# Designing a minibinder against a sponge death domain protein

The target is a death domain-containing protein from the sponge Amphimedon queenslandica.

Target sequence: DISEKKSCWLKDFCCCNLSAPTSNLLPDVLDERHASVILKAIKDLVVELEEFGIHLGLSNAIIQEIKVNAPHEIRTRRKDIIIAWLETGTATRSALISALEDVERFDIATKVKGLPAV

Starting binder, 65 residues: SREEIIREIERIADDIRYLMRGMRREVRRLRRRGKRREAKEVGKFYLDSIYDNKMEIYELLRLLQ

The site on the target combines loop residues K43, D44, V46, V47, P71, H72, E73 and R105 with helical residues I74, R75, R77, R78 and K111. Nonpolar side chains thus sit among many charged ones, mostly positive. The binder meets this surface with two helices, the first presenting D15, Y18, L19 and E26, and the second a stripe from V42 to E56.

All structures and outcomes here are computed rather than measured, with each variant judged by a score for its predicted interface. Mutations always refer to the binder. Each design is made from, and compared with, the baseline, the best design so far.

## G22D/E26R/F45L

G22D/E26R/F45L ranks lower than the starting design. The new aspartate lies near the target's E48, where like charges may repel. The arginine still rests against target V47, and the leucine keeps the phenylalanine's packing on target H72, I74 and R77 but not E73. Binder D15 also loses its salt bridge to target K111.

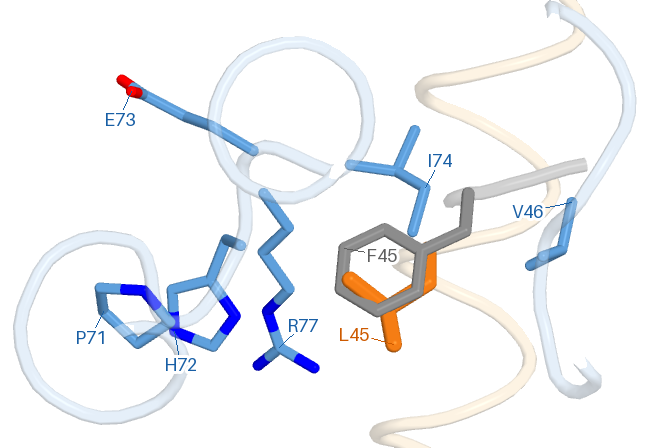
F45L beside target H72, E73, I74 and R77, with the old side chain in gray, the new one in orange and target residues in blue. The close-ups each come from a single predicted structure, whose polar contacts are dashed; the text goes by what most predictions agree on, which may be fewer bonds.

## D52Q/N53W

With D52Q/N53W, predicted binding is much weaker. In the baseline, binder D52 forms a salt bridge with target R75, and binder N53 hydrogen-bonds to target K43 and D44. Glutamine removes the charge and tryptophan crowds a polar spot, so either could be responsible. The variant's pose is too uncertain to tell.

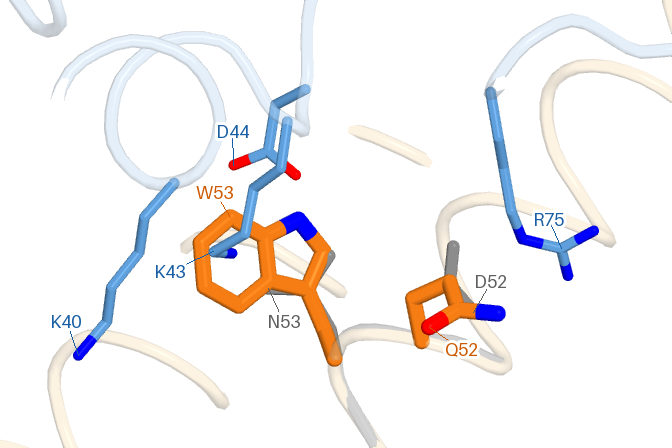
D52Q/N53W overlaid on the baseline pose, near target K43, D44 and R75.

## D15E/Y18E/L19K

D15E/Y18E/L19K is far inferior by the score. It lengthens the acid that pairs with target K43 and K111, and puts charges in place of the side chains lying against target R105 and D44. Losing that packing may outweigh any new attraction, although no reliable complex emerges to show it.

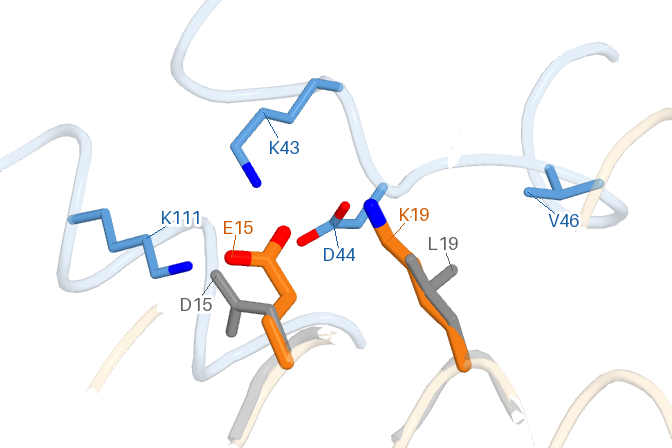
D15E and L19K placed on the baseline pose, with target K43, D44, V46 and K111.

## E41S/D48Y

E41S/D48Y is predicted to impair binding severely. Binder E41 only grazes target P71, H72 and R77, while binder D48 lies against target R75 and near the like-charged E73. Removing two acids from a largely positive neighborhood may be costly, as may the tyrosine's bulk, but the variant cannot be placed with confidence.

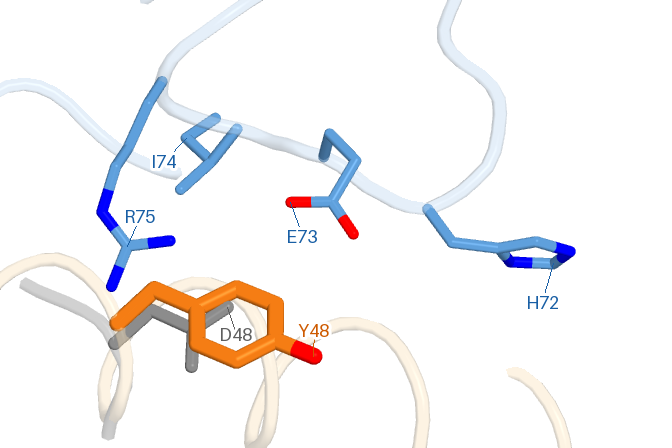
D48Y superimposed on the baseline pose, beside target H72, E73, I74 and R75.

## D15E/E26G/Y46M

D15E/E26G/Y46M ranks far lower. Besides lengthening the acid at position 15, it removes a side chain touching target V47 and the ring covering target V46 and V47. The valines probably lose cover, and glycine tends to destabilize helices. The model offers no dependable pose to check this against.

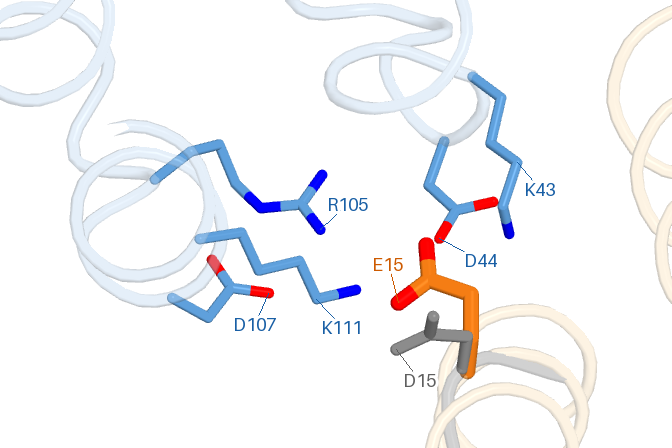
D15E overlaid on the baseline pose, among target K43, D44, R105 and K111.

## K44R/F45L/S49T

For K44R/F45L/S49T, predicted binding is much stronger. Threonine keeps the serine's hydrogen bond to target R78 and, with its extra methyl group, also packs against target V46. Leucine narrows the phenylalanine's broad contact to target I74. The arginine gives up the lysine's hydrogen bond to the target H72 backbone and finds no lasting partner.

The threonine's dual role is a plausible source of the gain, though no design isolates it. F45L also appears in the lower-ranking G22D/E26R/F45L, so its own effect is unclear. All three mutations enter the baseline.

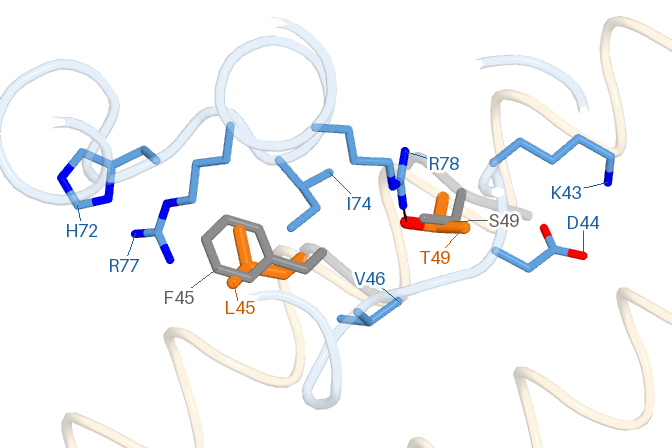
F45L and S49T with target V46, H72, I74, R77 and R78.

## D15R/Y18W

D15R/Y18W is inferior to the new baseline by the score. Arginine gains a salt bridge to target D44 but faces K43 and K111, the target lysines that attracted the aspartate. Tryptophan fails to keep the tyrosine's packing on target R105. Both the charge reversal and the lost packing may contribute.

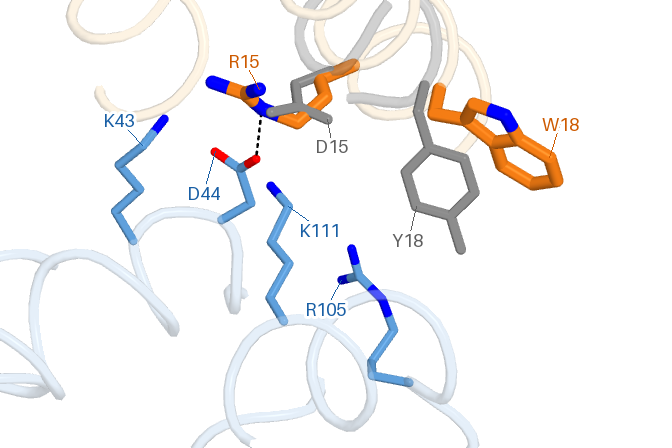
D15R/Y18W near target K43, D44, R105 and K111.

## N53Y/E56L

N53Y/E56L is predicted to impair binding greatly, and its pose is unresolved. Binder E56 only brushes target K40 and K43, whereas binder N53 hydrogen-bonds to target K43 and D44. As with the earlier tryptophan, a large ring may be a poor substitute for this compact amide.

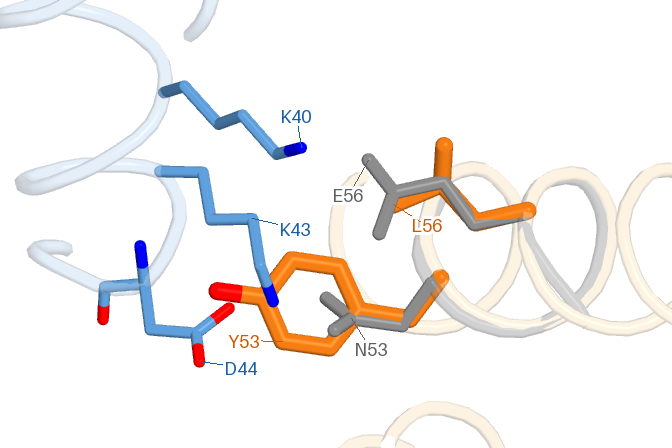
N53Y/E56L set onto the baseline pose, beside target K40, K43 and D44.

## L45I/D52F

L45I/D52F ranks much lower. The binder adopts a different pose, with position 45 moving from target I74 to V47. Position 52 trades its salt bridge with target R75 for packing on H72. The lost charge pair may have helped hold the second helix in register.

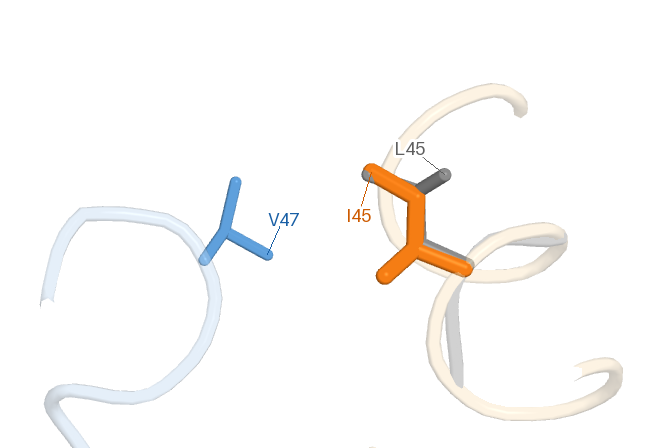
L45I beside target V47, with the old binder overlaid on the new pose.

## D48Q/E56D

D48Q/E56D is superior by the score. The aspartate at position 48 sat near the like-charged target E73. Neutral glutamine removes that repulsion, hydrogen-bonds to the backbone of target H72 and I74, and packs on I74. Binder V42 gains contact with target V47, while binder D52 loses some packing on target R75.

Position 56 is marginal before and after, so the glutamine is the likelier contributor, though it is not tested alone. Both mutations are carried forward.

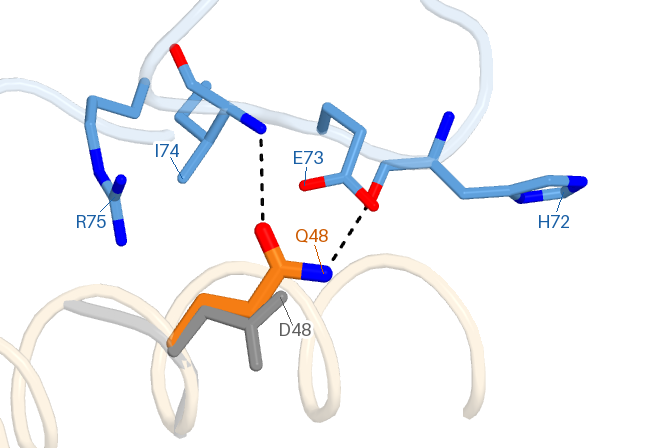
D48Q with target H72, E73, I74 and R75.

## Y18E/E41W/Y46V

Predicted binding is far weaker for Y18E/E41W/Y46V. Position 18 loses target R105, and tryptophan replaces the hydrogen bond that binder E41 now makes to target H72 with packing. The smaller valine reaches target V46 but not V47. The pose shifts, separating binder D15 from its salt bridge with target K43, binder V42 from target V47, and binder T49 from its bond to target R78.

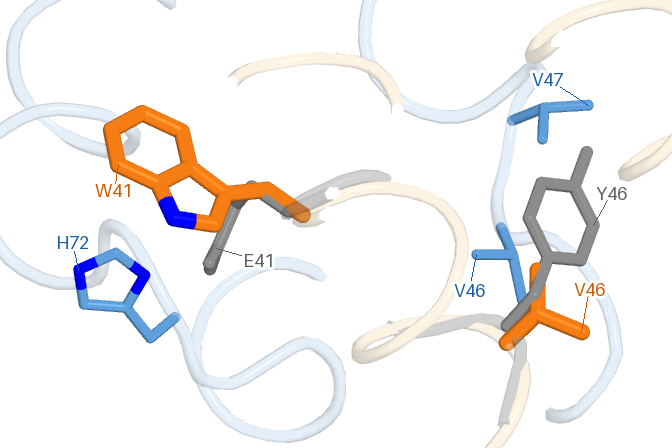
E41W and Y46V near target V46, V47 and H72, with the old binder placed on the new pose.

## D15E/E26Q/V42W

D15E/E26Q/V42W falls far below the baseline in rank. Tryptophan covers both target valines, but the pose shifts and the glutamine scarcely reaches target V47. The acid at position 15 pairs with target R105 instead of K43 and lies near target D44 and D107. Binder R11 also approaches target K43 and K111, so like charges may offset the added packing.

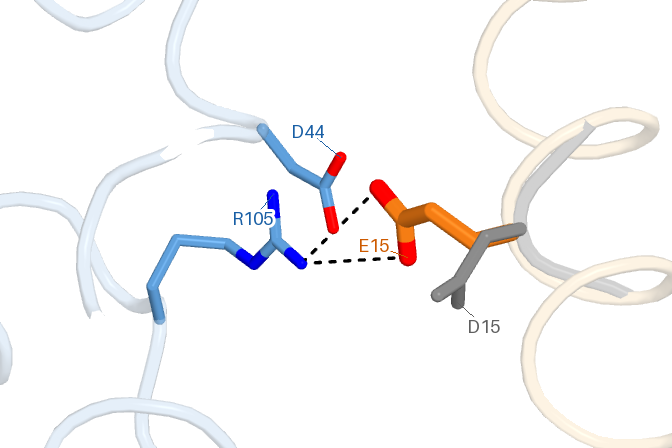
D15E with target D44 and R105, the old binder superimposed on the new pose.

## L45F/Q48Y

By the score, L45F/Q48Y is greatly inferior. Phenylalanine again spreads over target H72, I74 and R77, but tyrosine hardly meets target H72 and I74 and loses the glutamine's backbone hydrogen bonds. Broader packing at position 45 apparently does not compensate.

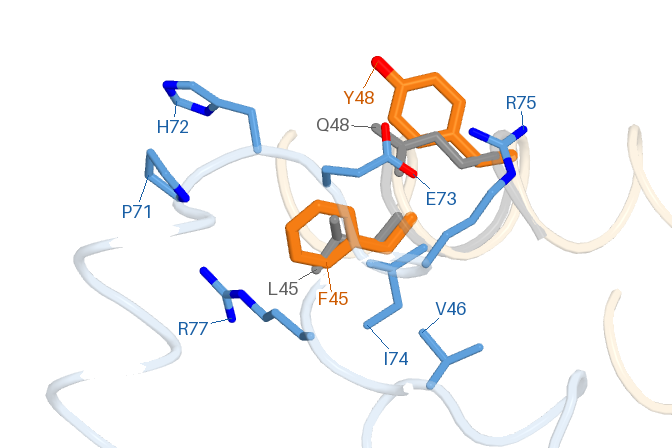
L45F/Q48Y beside target H72, E73, I74 and R77.

## L19H/Y46L/Q48S

L19H/Y46L/Q48S is predicted to impair binding sharply. Histidine replaces the leucine lying on target D44, leucine offers the target valines less surface than tyrosine, and serine is probably too short to reach the target H72 and I74 backbone. Without a trustworthy pose, these remain inferences.

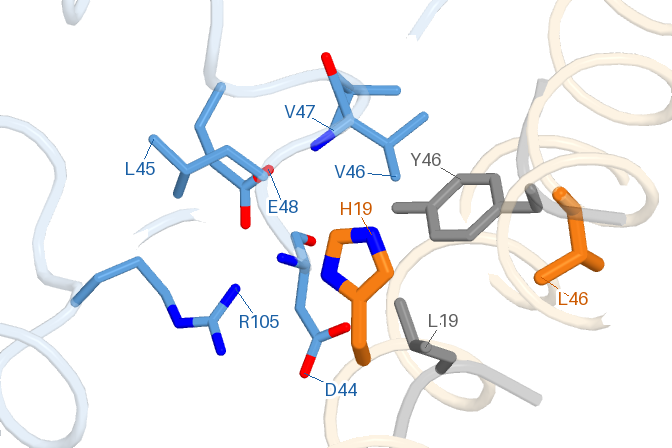
L19H and Y46L overlaid on the baseline pose, near target D44, V46 and V47.

## E26R/V42A

E26R/V42A gives much weaker predicted binding. Arginine maintains the packing on target V47, but alanine nearly loses it. New contacts, from binder E8 to target F13 and a salt bridge from binder E41 to target R77, do not rescue the design. Thinner cover on target V47 may matter, but the contacts explain little of so large a drop.

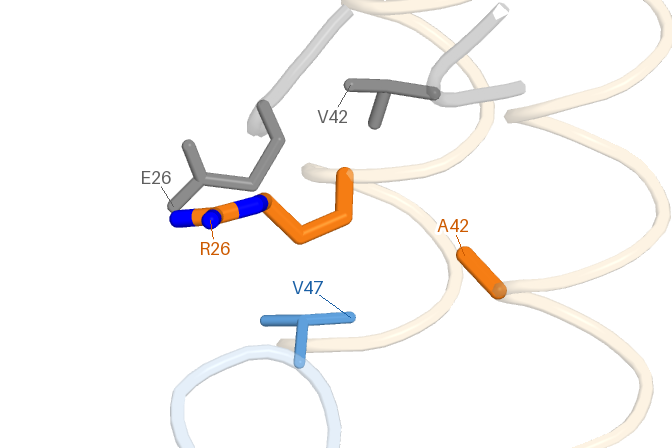
E26R/V42A around target V47.

## E41N/L45R

E41N/L45R ranks far lower. Asparagine loses the glutamate's hydrogen bond to target H72. In a different pose, the arginine leaves target I74, packs on V47, bonds to its backbone and forms a salt bridge with E51. A charged side chain probably suits the nonpolar I74 poorly.

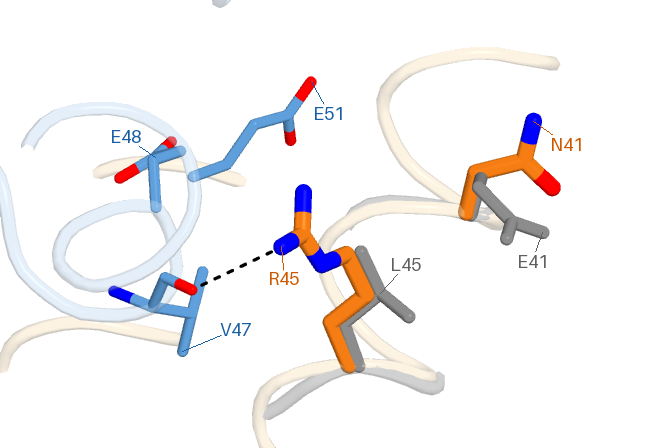
E41N/L45R with target V47, E48 and E51, the old binder overlaid on the new pose.

## The resulting binder

The best design carries K44R/F45L/D48Q/S49T/E56D. It ranks far higher than the start, and its interface is predicted with confidence.

Final sequence: SREEIIREIERIADDIRYLMRGMRREVRRLRRRGKRREAKEVGRLYLQTIYDNKMDIYELLRLLQ

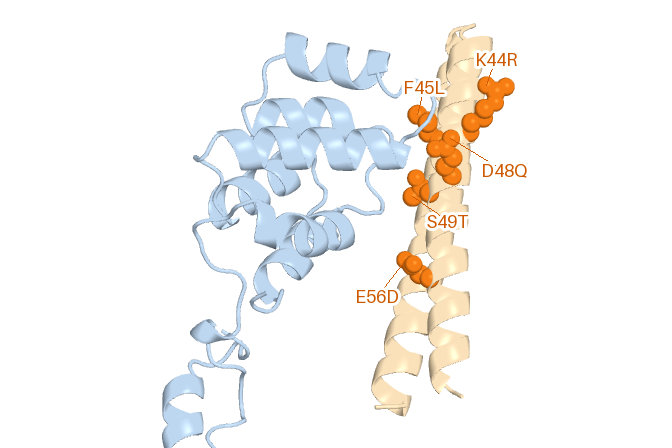
The whole final complex, with the target in pale blue, the binder in pale orange and side chains that differ from the start as orange spheres.

## What this target wants

Every design combines mutations, so preferences at single positions are inferred. The predictions favor a second helix that mixes nonpolar packing with well-placed polar groups. Binder V42 and Y46, helped by E26 from the first helix, cover the target's V46/V47 patch, and binder L45 rests on target I74. Position 48 suits a neutral amide long enough to reach the target H72 and I74 backbone. Position 49 suits threonine, which both packs and hydrogen-bonds to target R78.

Around this core, the predictions favor acids at binder positions 15, 41 and 52, facing target K43, H72 and R75 respectively, and a small amide at 53 for target K43 and D44. Binder Y18 and L19 supply packing on target R105 and D44. Positions 44 and 56 make little contact in the final model.

The predictions disfavor designs with aromatic rings at 48, 52 or 53, smaller side chains at 42 or 46, arginine or the longer glutamate at 15, or charges at 18, 19 or 45. New contacts that come with a displaced pose are also a poor trade, since every such design ranks far lower.